The target is a CdiI immunity protein domain-containing protein: MSIYSNIDKYIDYFSNTNREFCIIVSGYPEYEDELYNFIDEVYKSDLLKKDYRPYLESLEDSEELFNIIGTEEIIEYIDMADFETVKALLTYYVRWHRFDDEAWEWVAETGIFFKLLNRIKEIVG

The starting design is an 89-residue minibinder: SNADKLAYYRRKARRFLKILEALKDEDPKVKLQFERVKKVVEILDKVTAEDPKIQEIFEYVAAKLRAASPVRKDFIEDNPEYDPVLDSV

In silico complex, binder last:
């Protein structure tokens, strides 16, 4: 299944930021199946940007960006982001799990996945 | 359970602290998060799963680790020669 053909489903899923996206079971976060499906479809898609870190670092506003990238202030930044920046940000948040297994919970409950998906739909649709 | 969550957060906070301590002299942002996570570890060492404020403690801990998380991620990625703890988890 394509992320693009399922985008409305994932927008609806992430629209409820009060959802319990994961629970801590036996010392580890376990996420809902729908979130794992989303991540799997992103990894199978063309939305992951190769060399996303150098790309973000090359932006004129990179210092301000990295100060807000882990906060809810990023939501307003995404509103004005072009497609390459959106792909780089999506990659940043998806790969954050490698360093912190709670990261997807925080990204989802902050509304960042919801905002990124809506921006993608706005740009490509 | 609260006991499972307390054990998880104790382990996570110490893992964070270890990396932040190793890198704190490289970047003031890392040093700031090191000091904050150090306080988190001190709090977690003193509480029990039966503490009547345990949910407030979990919320506090999660918020502090969340603030440290991207700083830790970004610094590790910028310093690929330093990653002995990342490979061990």

The site has an aromatic patch (Y52, Y92, W96, F99 and W106), an acidic stretch (D100, D101 and E102), a positively charged R53, and a strand region around I24 and P29. Binder helix 1 faces the strand region and the acids, while helix 3 runs across the aromatic patch toward R53. Each candidate is compared with the parent sequence, the best design so far. All structures and binding effects described here are computed, and none has been measured.

Where R36A is made, the binder's predicted affinity climbs. This position on helix 2 has no steady contact with the target as either arginine or alanine, so the interface does not explain the gain. Alanine favors helices and may help the binder's own fold. R36A joins the parent sequence.

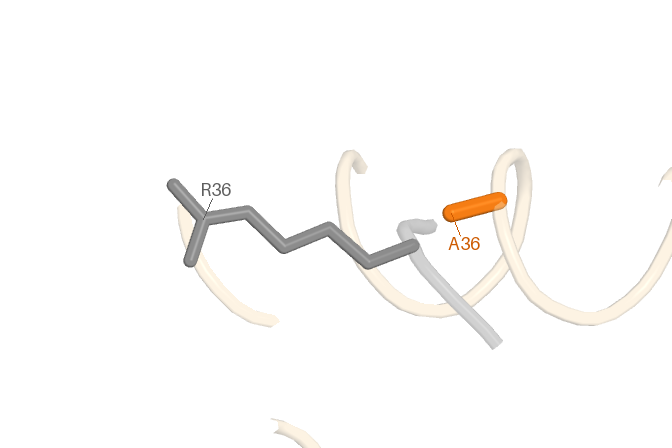
R36A has no target residue near enough to draw; close-ups show the old side chain in gray, the new one in orange and target residues in blue. Dashes in these pictures mark polar contacts in a single prediction; only those that persist from model to model count as bonds in the text.

Carrying S1A, the binder is predicted to be no different from the parent sequence. Its first residue only grazes target I24, with or without the hydroxyl, so there seems little to gain or lose. The serine stays.

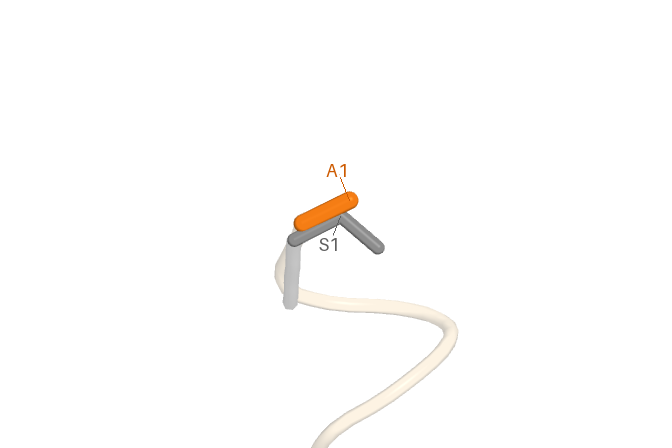
S1A, with no target residue close enough to show.

S69V is flagged for a predicted loss of affinity. On helix 3, binder S69 hydrogen-bonds to target W96 and D100 and rests against W106. Valine touches the same residues but cannot form those bonds, which probably makes it a poor neighbor for the charged D100. Binder P70 also loses its packing, and K73 its hydrogen bond to target Y92. The mutation is dropped.

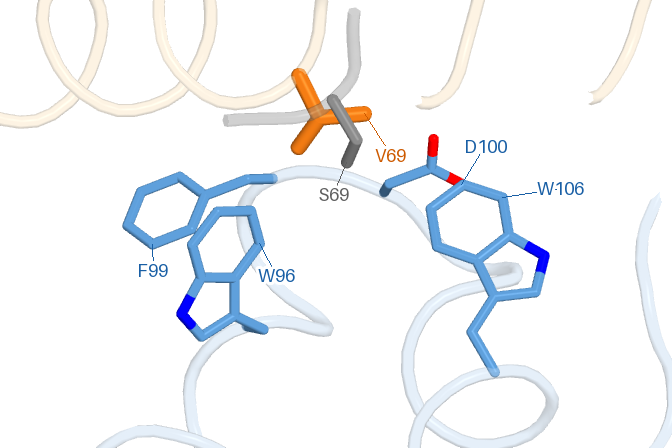
S69V beside target W96, F99, D100 and W106.

P70T is expected to bind far more loosely than the parent sequence. Binder P70 lies against target N67 and W96, whereas the threonine candidate cannot be placed on the target with confidence. One possible reason is that a hydroxyl is unwelcome where a nonpolar ring met the tryptophan. Proline is retained.

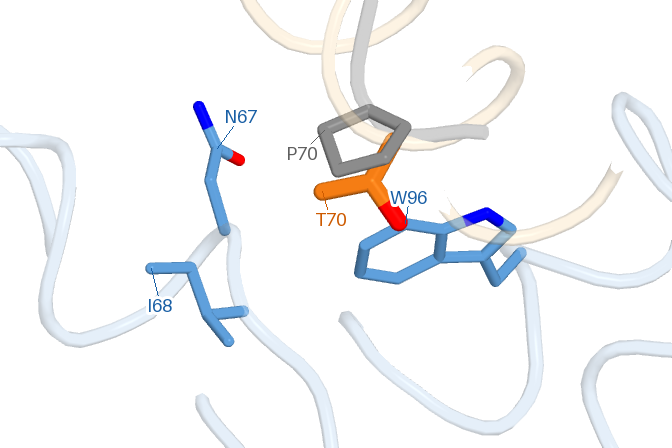
P70T laid onto the parent's pose, near target N67, I68 and W96.

With R72I, predicted affinity climbs sharply. Binder R72 hydrogen-bonds to the backbone of target F99, while isoleucine merely brushes that residue. New packing appears elsewhere, with binder R11 against target Y28 and binder F16 and S69 against D100. Binder R66 and K73 lose hydrogen bonds to the target's I69 backbone and Y92, respectively. The local contact hardly accounts for so large a gain, though removing a long, charged side chain may let the helices settle better. R72I is carried forward.

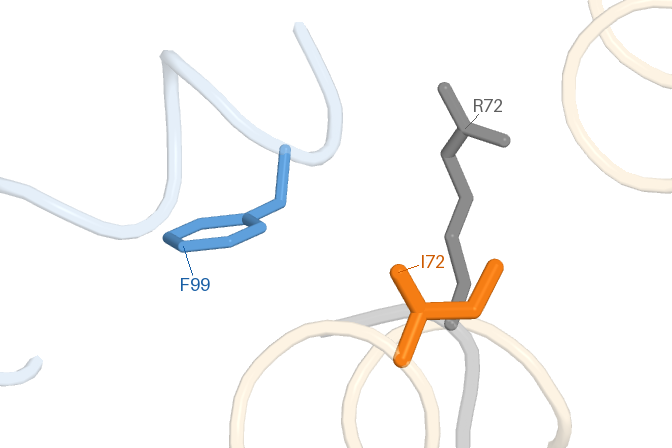
R72I next to target F99.

Carrying S69N, the binder is probably much weaker than the parent sequence. Asparagine keeps the hydrogen bonds to target W96 and D100 and trades packing on W106 for packing on W96. Binder F16, K73 and E77 lose contacts with target D100, the Y92 backbone and F99, respectively. Hydrogen bonding alone is evidently not enough, and the larger side chain may push its neighbors out of place. Serine remains.

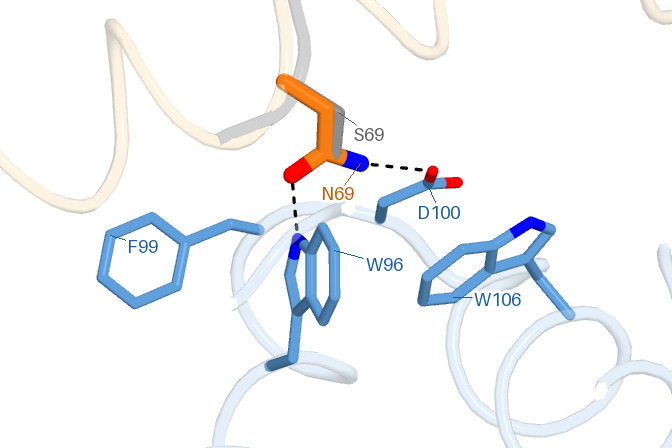
S69N among target W96, F99, D100 and W106.

The flag on P70L is a predicted gain in affinity. Leucine gives up proline's contact with target N67 and packs against Y92 as well as W96. Binder S69 and I72 now lean on target F99, and K12 adds a salt bridge to D101, although the F16 contact with D100 and the K73 bond to the Y92 backbone disappear. A nonpolar side chain plausibly suits these aromatic rings better than threonine does. P70L enters the parent sequence alongside R36A and R72I.

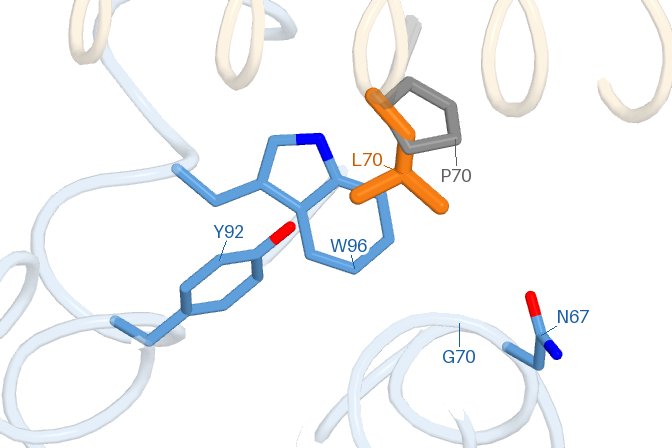
P70L with target N67, G70, Y92 and W96.

E77K is predicted to be far looser than the parent sequence. Binder E77 hydrogen-bonds to target Y52 and forms a salt bridge with R53, an attraction between opposite charges. Lysine would bring a positive charge toward that arginine, a likely reason why no reliable binding arrangement emerges. The glutamate is kept.

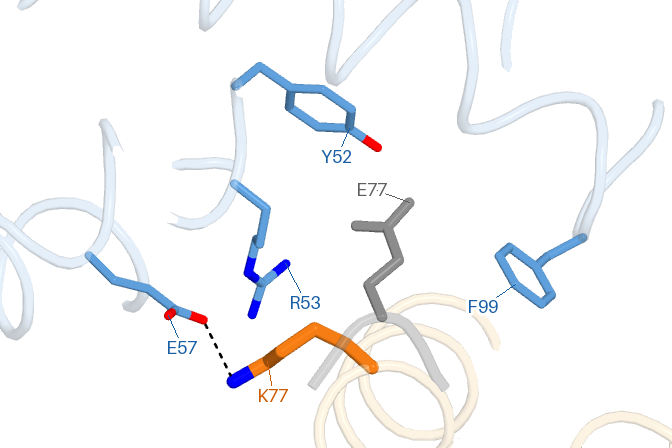
E77K near target Y52, R53, E57 and F99.

Where K12L is made, modelled affinity falls steeply. From helix 1, binder K12 forms salt bridges with target D100, D101 and E102. Leucine has no charge to offer this acidic stretch, and the position of the bound candidate becomes uncertain. The lysine appears to be an anchor, and it stays.

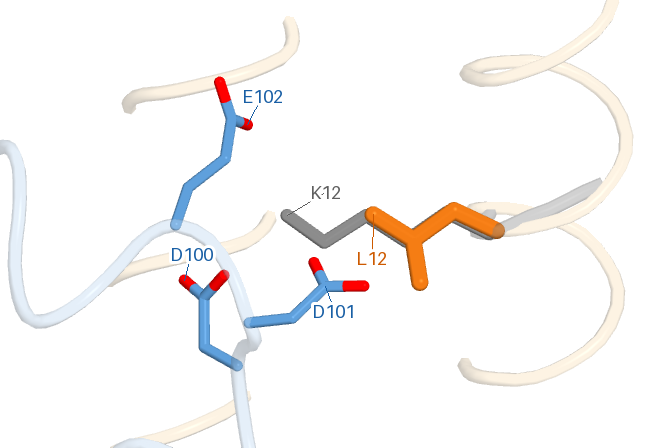
K12L overlaid on the parent's pose, facing target D100, D101 and E102.

Carrying D74Y, the binder is probably weaker than the parent sequence. On helix 3, binder D74 makes a salt bridge with target R53 and a hydrogen bond with Y92. Tyrosine still bonds to Y92, packs against it and F66, and reaches the F66 backbone with a hydrogen bond. However, the salt bridge is gone, as is the bond from binder S69 to target D100. The new contacts apparently do not repay these losses, and the mutation is set aside.

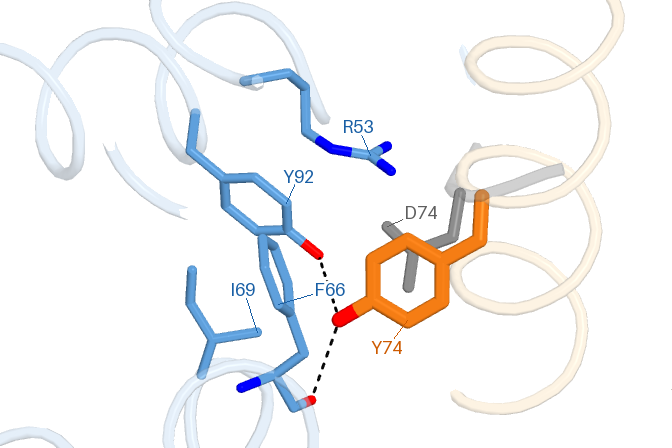
D74Y with target R53, F66, I69 and Y92.

R11L is flagged as making no real difference to predicted affinity. Binder R11 on helix 1 hydrogen-bonds to the backbone of target G27, while leucine makes no lasting contact. Binder K73 regains its bond to the target's Y92 backbone. Either the arginine's bond is worth little or the changes cancel. The parent sequence is unchanged.

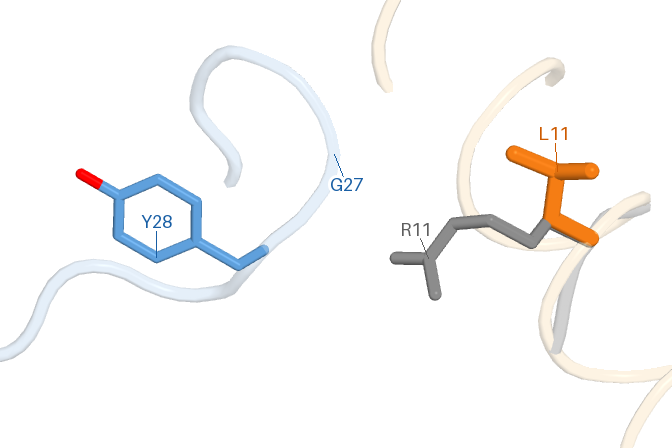
R11L beside target G27 and Y28.

L70V is expected to be indistinguishable from the parent sequence. The shorter valine keeps the packing on target W96 but no longer reaches Y92, suggesting that the Y92 contact is dispensable. Valine is close to threonine in shape, so their different outcomes point toward a preference for nonpolar chemistry, although they are tried in different parents. Leucine stays.

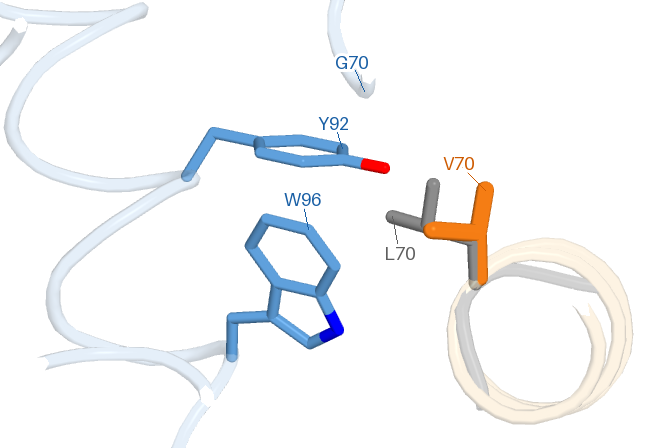
L70V near target G70, Y92 and W96.

With F16L, predicted affinity is preserved. Either side chain at this helix 1 position makes only glancing contact with target F99, so the aromatic ring seems unnecessary for binding. Binder K12 loses its salt bridge to target D101 without evident cost. The mutation is not adopted.

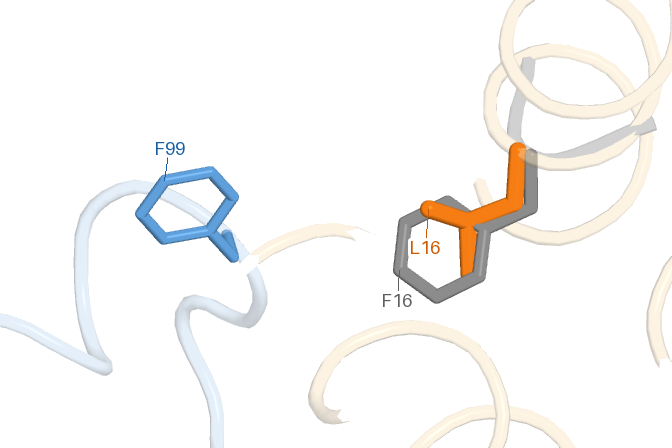
F16L next to target F99.

Carrying D74W, the binder is predicted to be weaker than the parent sequence. Tryptophan packs against target R53, F66 and Y92, but gives up the salt bridge to R53 and the hydrogen bond to Y92. As with tyrosine, binder S69 loses its bond to target D100. The shared result suggests that a small acid serves better here than a large ring. Aspartate is retained.

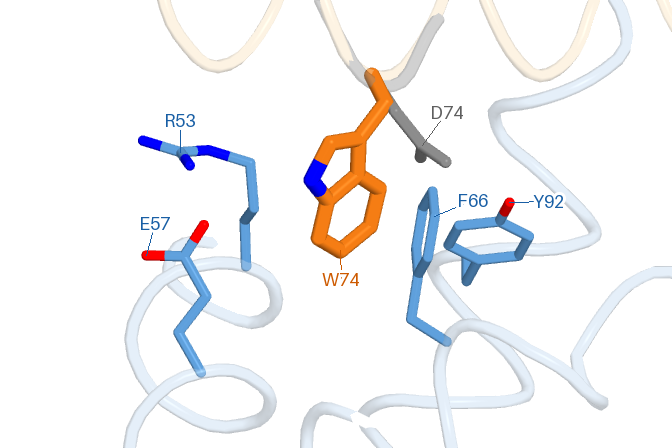
D74W among target R53, E57, F66 and Y92.

The flag on D78E is a probable lack of effect on affinity. The longer glutamate on helix 3 loses aspartate's packing against target R53 but keeps the salt bridge, and either acid sits close to the like-charged target E57. The balance of attraction and repulsion seems little altered, and D78 stays.

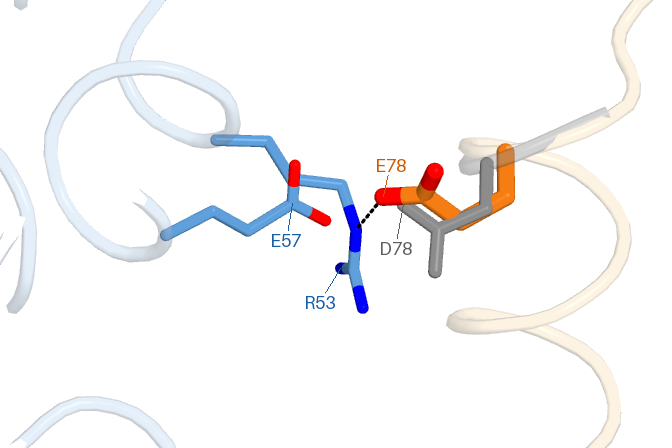
D78E with target R53 and E57.

S69Y is expected to bind far more loosely than the parent sequence. The binder's serine hydrogen-bonds to target W96 and D100 while tucked against F99, and tyrosine yields no dependable model of the complex. Its ring is probably too large for the space. With valine and asparagine also faring poorly, the position seems to need a side chain that is both small and polar. The candidate is discarded.

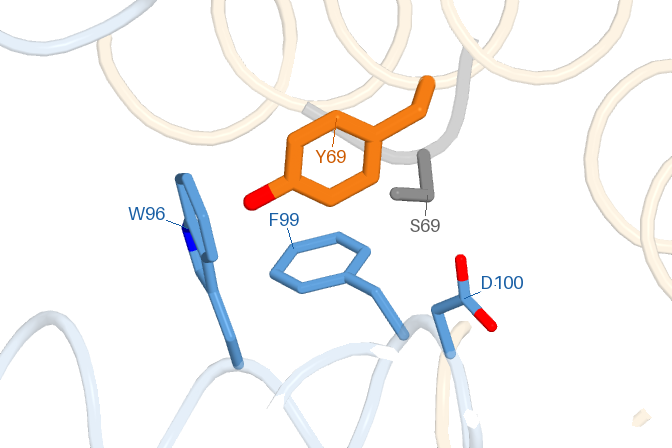
S69Y beside target W96, F99 and D100.

Where D4Y is made, modelled affinity holds steady. Binder D4, near the start of helix 1, only skims target I24, and tyrosine finds no consistent partner. Extra bulk at this edge appears to add nothing, so the parent sequence stands.

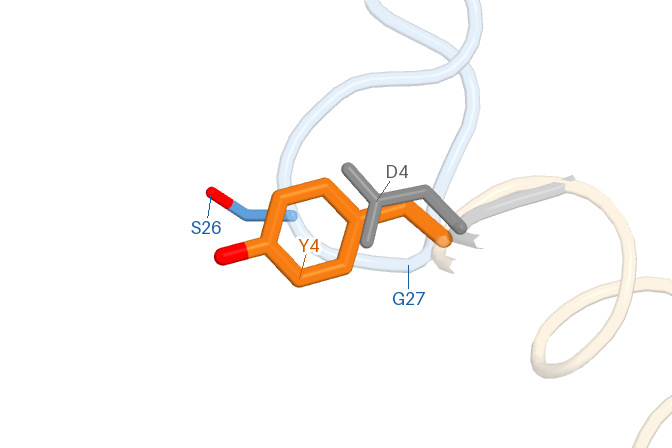
D4Y near target S26 and G27.

Carrying K73S, the binder is probably weaker than the parent sequence. Binder K73 lays its long side chain against target Y92, W96 and F99 and hydrogen-bonds to Y52. Serine keeps only the F99 contact, and binder E77 also loses its bonds to target Y52 and R53. The lysine thus seems both to cover the aromatic patch and to support its neighbor, and it is kept.

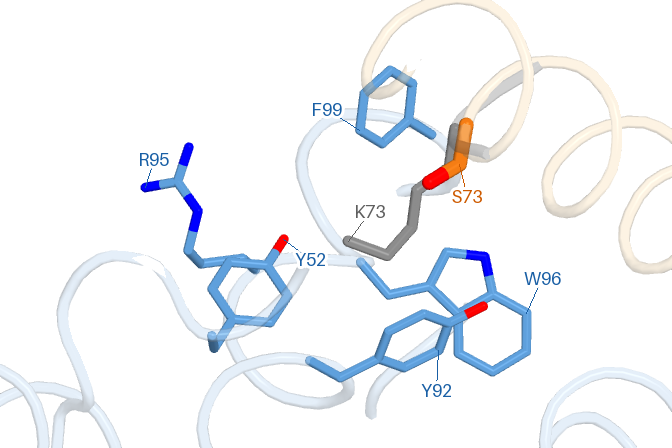
K73S with target Y52, Y92, R95, W96 and F99.

The best design overall carries R36A, P70L and R72I, and is predicted to bind much more strongly than the starting design: SNADKLAYYRRKARRFLKILEALKDEDPKVKLQFEAVKKVVEILDKVTAEDPKIQEIFEYVAAKLRAASLVIKDFIEDNPEYDPVLDSV

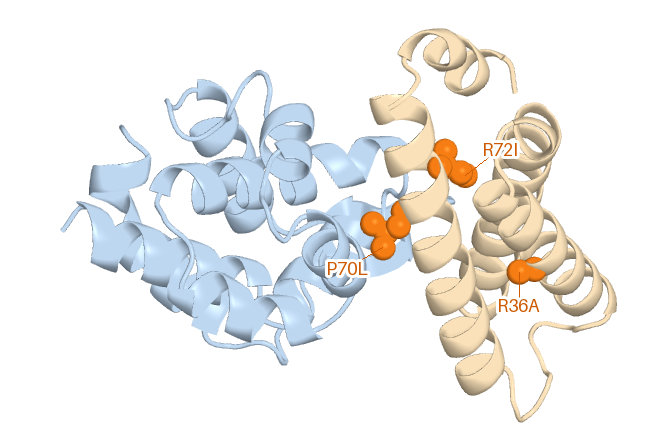
The final complex, with the target in pale blue, the binder in pale orange and the side chains that differ from the start as orange spheres.

For this target, the predictions favor a binder that covers the aromatic patch and matches the charges on either side. They favor a positive side chain at binder position 12 facing target D100 to E102, and acids at 74 and 77 facing target R53, with either acid accepted at 78. Over the patch, they favor a small serine at 69, nonpolar leucine or valine at 70, isoleucine over arginine at 72, and a long lysine at 73. Alanine is preferred to arginine at 36, away from the interface. Binder Y8, Y9, R66 and I76 also line the modelled interface but are untested, while the mutations at 1, 4, 11 and 16 matter little.

The changes they disfavor are removing the charge at 12, reversing it at 77, enlarging 69, placing threonine at 70, shortening 73 to serine, and trading the acid at 74 for an aromatic ring, even one that touches more of the target.